The target is a DUF664 domain-containing protein from Chloroflexota.

Target sequence: MSERNETLDQLLRHMAWANAALFKQLASLPDAALGHTAPGSEWSVGAIAHHLVTAAENYAQRLHGEPRAPKREVPTDVAGISELRAALATADAKLRKAAGLGGEEILRWTSFNGEAMAFPRWVLVNQSVHHATEHRAQIAGALAANGIRSVDLDAIDVWSLHDEHVTAEE

Starting binder sequence: MSPSEELEEYLDRRPKLRKALAAAAEIVAKILQEGDDSDIGDFIRNLMAPIIAGLESGDEAARRAALDRLKRSADMVTYFIWFYM

The predicted pose of the binder on its target:
């Protein structure tokens, strides 16, 4: 008997909610904060945010058999962040839809360097969740290293999503 | 330790980075010649091509600078290339 995986759906729901919350906070930062890096890294907050979004779009296109997503610029201001925020919301909704499909189906594509790729759908779906989680943490870490603590990962964890839902239901 | 020996030792412990570097090297000439107006094209042109050219340089100082840049960029290179594979 095959049932929709509600636990997996809740993981994707949390990802979309946490991503939206993080990008809302990024939109409130001074433009200069997008240039901040963690010690020993050349990856700025803006560049990590760009990668978080474009990777989500790439996973979504592969899961839906769509053309390569449009090129996006690394953000240097709130307008760039707002553009990425909208793109990410769309990509996350596509990822959640794909998570409702069978995980064992083999997806196939040709890599950018011509290599034949084949992976079960569940690998792409699950990696998209982990990838977003890792990069949200990386962004928060780079900001904290530069004295900015307005992004609080504990405020956007699964516990917090549950508390928000219960509170909204009164 | 020479830059070439240091690079090999560094990559021996980082198989995903080794594959990412090799995949980029396979197409860097095509990207530079034909262009590719996409995020992966920009990544290859702006970061990978200078690193690869430096790693292949006959000048030891250039090879060392490229190795240092690769080390500073290792997570970015691994994550970015692997997503587009």

All structures and binding outcomes described here were computed, not measured in an experiment.

The first trial was F83L, near the end of the binder's fourth helix. F83 lay against the target's helical residues H51, A55, Y59 and H131, and its backbone hydrogen-bonded to N58. The mutation was predicted to boost binding greatly. L83 nestled among target H51, A55, N58 and Y59, with its backbone now bonded to R62. Elsewhere, binder Y79 reached target H131, and binder A23 met target F112. The smaller, branched side chain probably fitted this hollow better than a rigid ring. This variant became the parent.

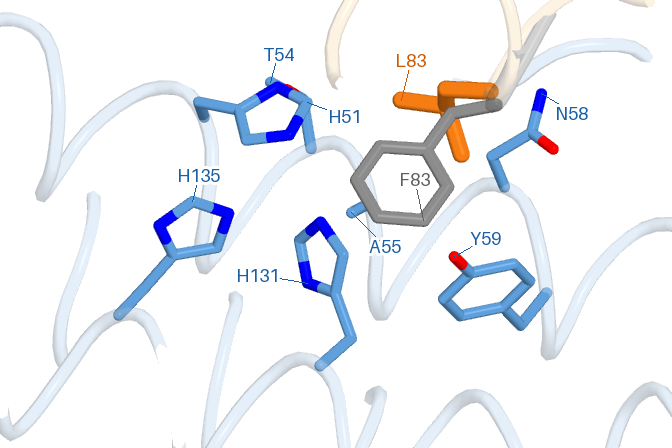
F83L beside target H51, A55, N58, Y59 and H131, with the old side chain in gray, the new one in orange and target residues in blue. Only one of the repeated predictions is pictured each time, with dashes for its possible hydrogen bonds; the discussion ignores those that don't recur across predictions.

Trial 2 made R72A in the fourth helix, where the arginine formed a salt bridge with E42 in a target loop. Predicted affinity fell, and the parent was kept. A72 only grazed target G40 and E42, and binder F80 lost contact with target H51. Alanine has neither the reach nor the charge to pair with glutamate, which likely explained the decline.

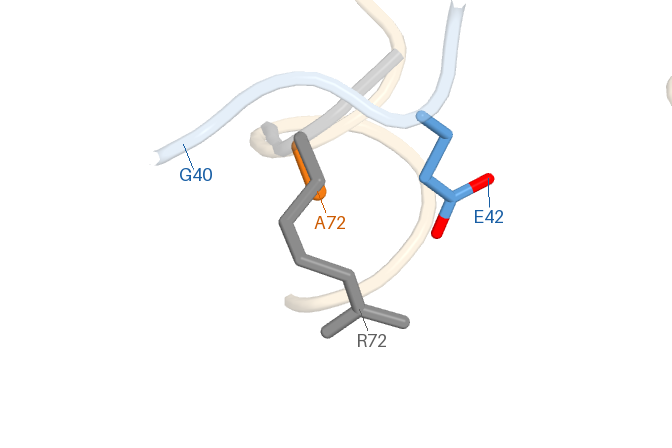
R72A next to target G40 and E42.

Y79Q+I81W, in trial 3, altered the same helix. Y79 rested against target W43, H131, E134 and H135 and hydrogen-bonded to E134, while I81 touched target F112. The pair was predicted to be damaging and was dropped. Q79 hydrogen-bonded to target H51 and H135 but lacked the ring's packing, and W81 lay against N113 instead of F112. Binder A23 and F80 also lost packing, and binder Y84 lost a backbone bond to F112. Removing the tyrosine ring was a plausible cause, though either mutation could have contributed.

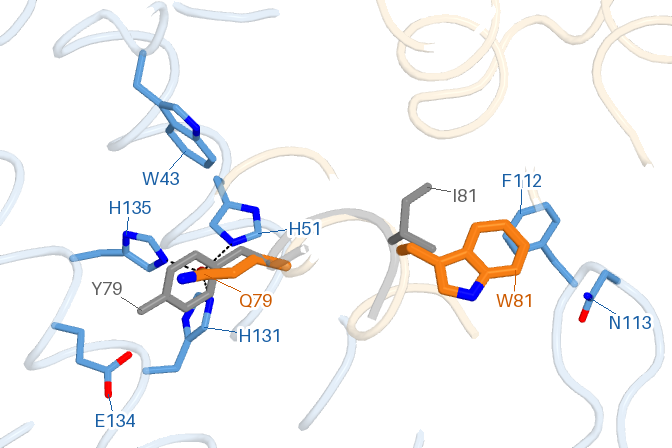
Y79Q+I81W among target W43, H51, F112, N113, E134 and H135.

Trial 4 turned to the third helix with D39M, replacing an aspartate that sat against target K71. This was predicted to diminish binding sharply, so the parent stood. The variant could not be placed reliably on the target, leaving no new contacts to interpret. One possibility was that the lysine-bearing loop favored a negative charge over a hydrophobic side chain.

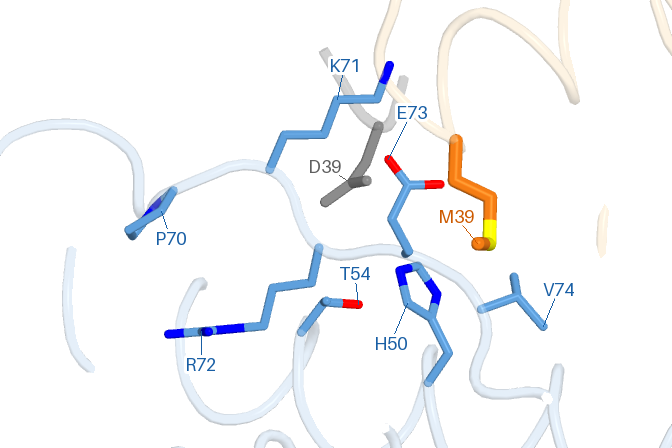
D39M, with the variant laid onto the parent's pose, near target H50, K71 and R72.

Trial 5 combined D75H+M85F. D75, in the fourth helix, only brushed target W43. The terminal M85 leaned on target F112, with its backbone hydrogen-bonded to R62 and W109. Predicted affinity dropped, and neither mutation was retained. H75 gained a hydrogen bond to target E134, and F85 kept the backbone bonds while spreading across S111, F112 and M117. Despite these and other gains, binder Y79 parted from target W43 and binder L83 from target H51. The bulkier residues may have disturbed the seating of the helix, but their effects could not be separated.

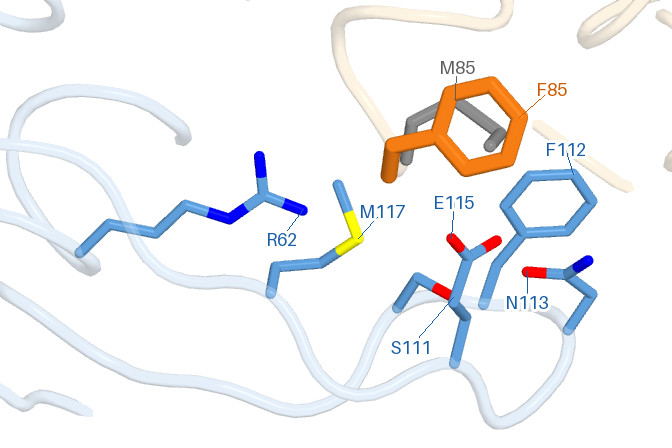
M85F with target R62, S111, F112 and M117.

In trial 6, A23S+R72F changed a second-helix alanine that touched target F112 and N113, along with the arginine paired with target E42. The combination was predicted to be severely damaging and was set aside. S23 still touched F112, and F72 lay along target G40, S41 and E42, but the salt bridge was gone and binder Y79 no longer met target W43 or H135. Nonpolar contact with this loop seemed a poor substitute for charge pairing, although the serine may have shared the blame.

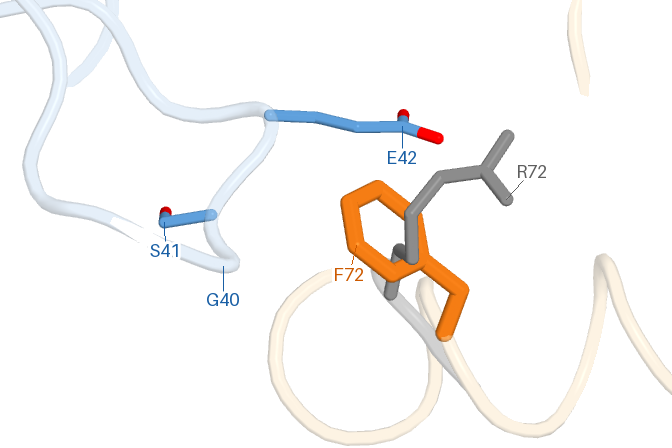
R72F alongside target G40, S41 and E42.

Trial 7 tested D39T, again at the aspartate beside target K71. Predicted affinity fell steeply, leaving the parent in place. The binder shifted on the target, and T39 hydrogen-bonded to target E73 and the backbone of V74. Binder K30 and I31 took over from A23 and I40 against target F112, and the salt bridge from binder D37 to K71 broke. As with methionine, the negative charge had been removed, suggesting that it helped hold the binder in register.

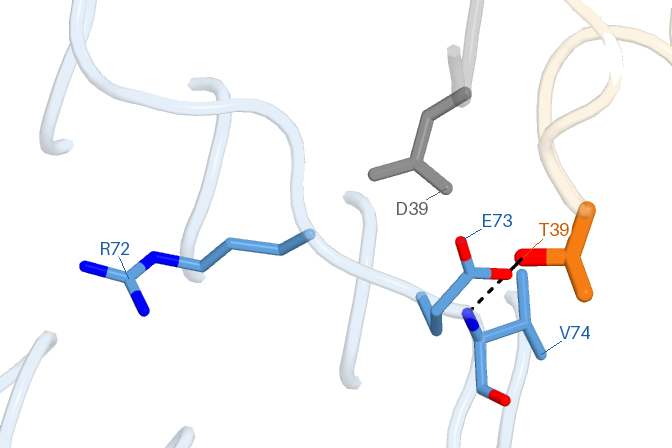
D39T, with the parent laid onto the new pose, near target R72, E73 and V74.

Trial 8 brought E26R+R72G. In the parent, second-helix E26 hydrogen-bonded to target N113, and binder R72 paired with target E42. Together the mutations were predicted to diminish binding greatly, and they were discarded. R26 merely skimmed target N113 and E115, G72 made no lasting contact, and binder D39 came away from target K71. The lost polar interactions probably mattered, and glycine may also have loosened the helix.

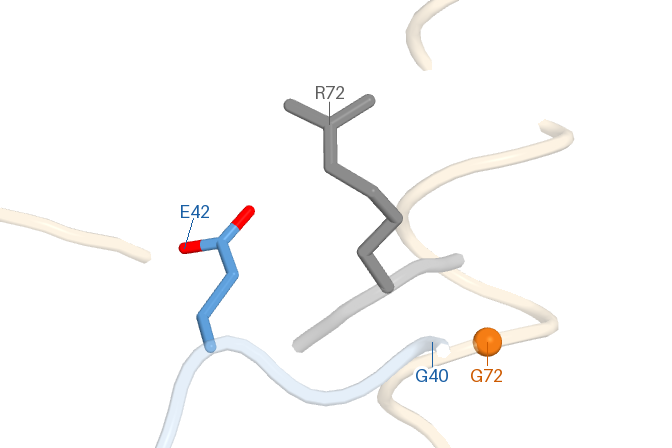
R72G near target G40 and E42.

L83F+Y84V followed in trial 9. L83 occupied the hollow formed by target H51, A55, N58 and Y59, while Y84 lay against target F112 and shared a backbone hydrogen bond with it. There was a large fall in predicted affinity, so the parent was unchanged. F83 contacted only target Y59 and H131. V84 made a backbone bond to target R62 but left F112, as did binder A23. The result agreed with the earlier preference for leucine at position 83, though the separate cost of Y84V remained unknown.

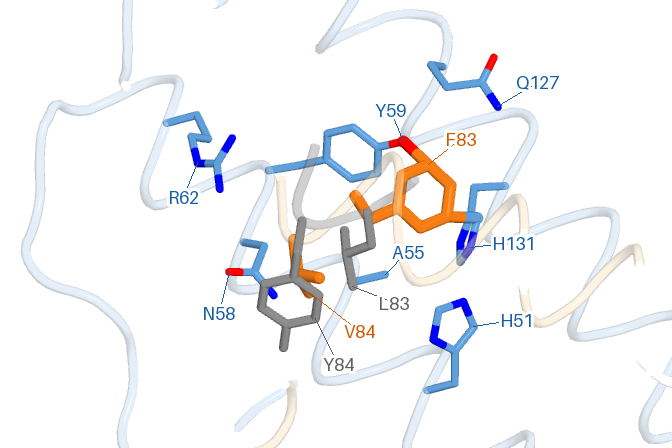
L83F+Y84V amid target H51, A55, N58, Y59, R62 and H131.

Trial 10 made M85V alone, at the terminal residue whose side chain touched target F112. It was predicted to be damaging and was not kept. V85 preserved the backbone bonds to target R62 and W109, but its side chain met M117 instead of F112. A flexible, unbranched methionine perhaps adapted to this edge better than valine or the earlier phenylalanine, although the contacts did not settle the matter.

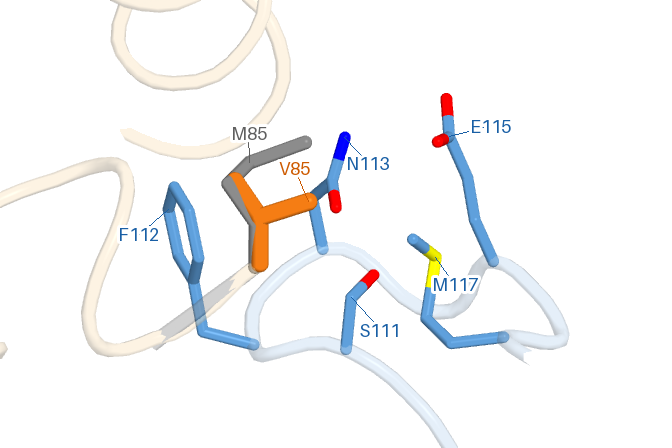
M85V beside target S111, F112 and M117.

S38Q, in trial 11, lengthened a binder loop residue that made only glancing contact with target R68 and K71. The mutation was predicted to diminish binding, and the parent remained. Q38 settled against R68, but the neighboring binder D37 lost its salt bridge with K71. The added packing was apparently worth less than the charge pair.

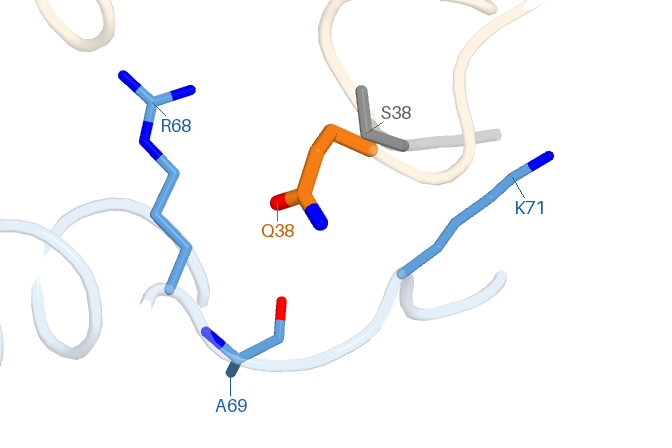
S38Q with target R68, A69 and K71.

Trial 12 introduced F80I in the fourth helix, where the phenylalanine rested on target H51. Predicted affinity rose. I80 kept the H51 contact and also reached target W43. A compact, branched side chain may have fitted between these two rings more easily than another ring did. The new parent carried F80I+F83L.

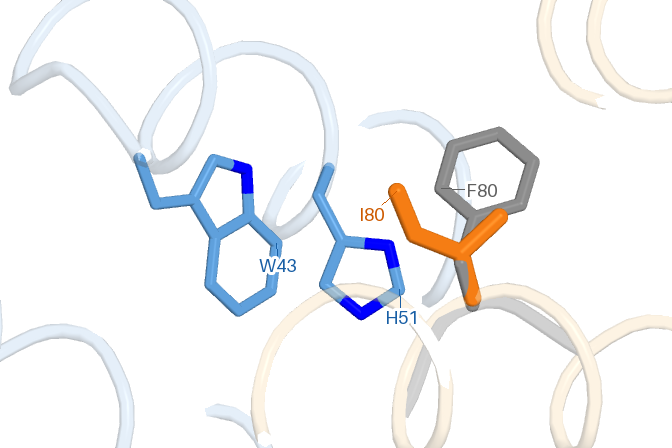
F80I next to target W43 and H51.

Trial 13 applied A23I+M76Q. In the second helix A23 touched target F112, and in the fourth M76 lay against target W43. The pair was predicted to be advantageous. I23 covered both F112 and N113, while Q76 stayed against W43. Binder D39 gained packing with target H50, and binder R72 with target G40. Meanwhile, binder M85 moved from target F112 to M117, and binder E26 lost its hydrogen bond to N113. Fuller coverage of the F112 loop was a plausible benefit, but neither mutation was tested alone. Both were carried into the parent.

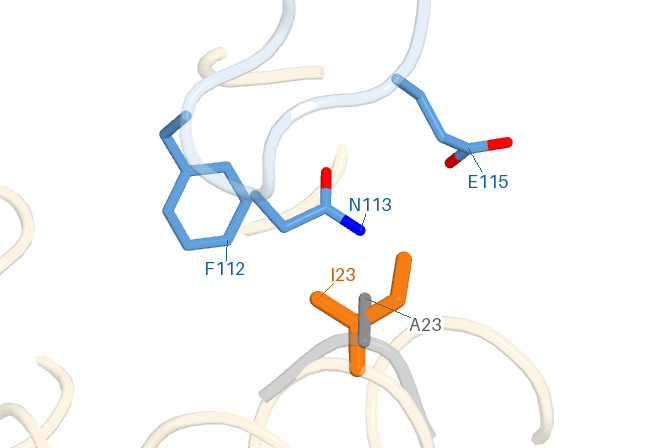
A23I facing target F112, N113 and E115.

In trial 14, Y79T replaced the tyrosine that sat among target W43, H51, H131 and H135 and hydrogen-bonded to E134. Predicted affinity fell, so tyrosine stayed. T79 still touched W43 and H51 and formed hydrogen bonds to H51 and H131, but it no longer reached E134 or H135. As with glutamine earlier, new hydrogen bonds seemed unable to replace a ring that spanned the site and delivered a hydroxyl to the glutamate.

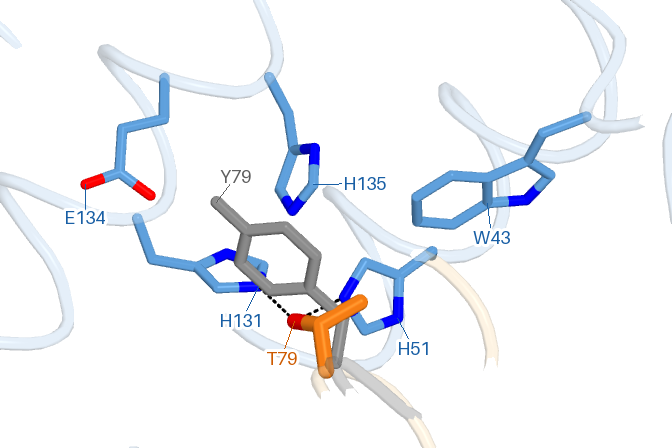
Y79T among target W43, H51, H131, E134 and H135.

Trial 15 made D39E. In this parent, D39 lay against target H50 and K71 and hydrogen-bonded to H50 and the backbone of target R72. The mutation was predicted to be tolerated, with essentially no change, and the parent was kept. E39 gave up H50 but held K71 and the backbone bond. Binder D37 added a backbone bond to K71, and binder M85 regained target F112. Set beside methionine and threonine, glutamate suggested that the negative charge mattered more here than exact length.

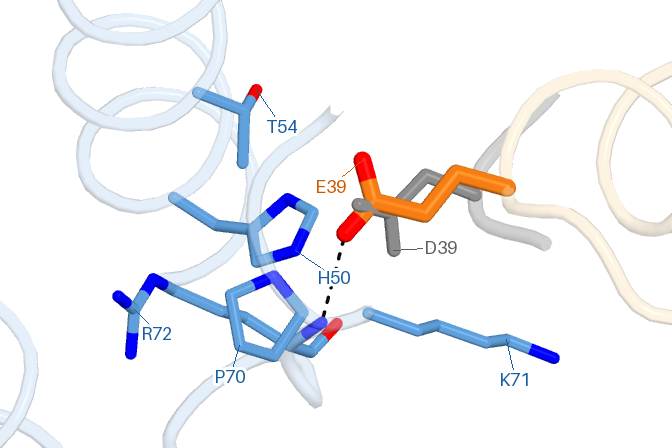
D39E near target H50, K71 and R72.

The best design overall came from trial 13 and carried A23I+M76Q+F80I+F83L. Its predicted binding was far better than that of the starting binder, and its interface was modelled with confidence.

Final binder sequence: MSPSEELEEYLDRRPKLRKALAIAAEIVAKILQEGDDSDIGDFIRNLMAPIIAGLESGDEAARRAALDRLKRSADQVTYIIWLYM

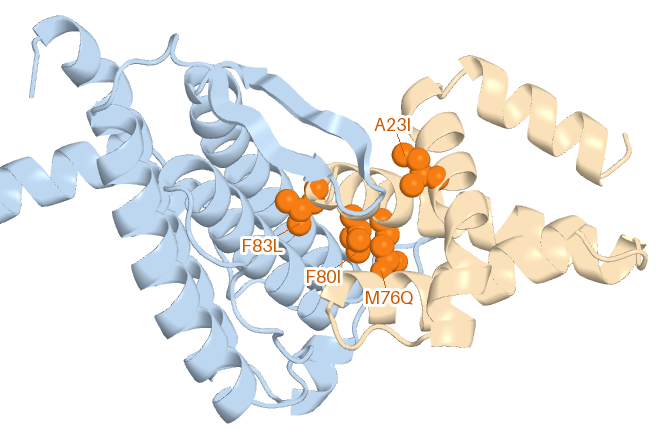
The whole final complex, with the target in pale blue, the binder in pale orange and the side chains that differ from the start as orange spheres.

For this target, the predictions favored a fourth helix with closely fitted side chains. Leucine was preferred to phenylalanine at binder position 83, in the hollow by target A55 and Y59, and isoleucine to phenylalanine at 80, against target W43 and H51. Position 79 instead favored tyrosine, which spanned the target's histidines and reached E134. Binder I23, I27, I40, I81 and Y84 gave target F112 a largely hydrophobic surround, although I23 was supported only together with Q76. Methionine was the best residue tried at 85.

Around this core, the predictions favored complementary charges: arginine at binder 72 facing target E42, and aspartate or glutamate at binder 39, with binder D37 and D42 nearby, facing target K71. They argued against removing the charge at 39 or 72, placing phenylalanine at 80 or 83, shrinking Y79, or adding peripheral contacts at the expense of an existing salt bridge or central packing.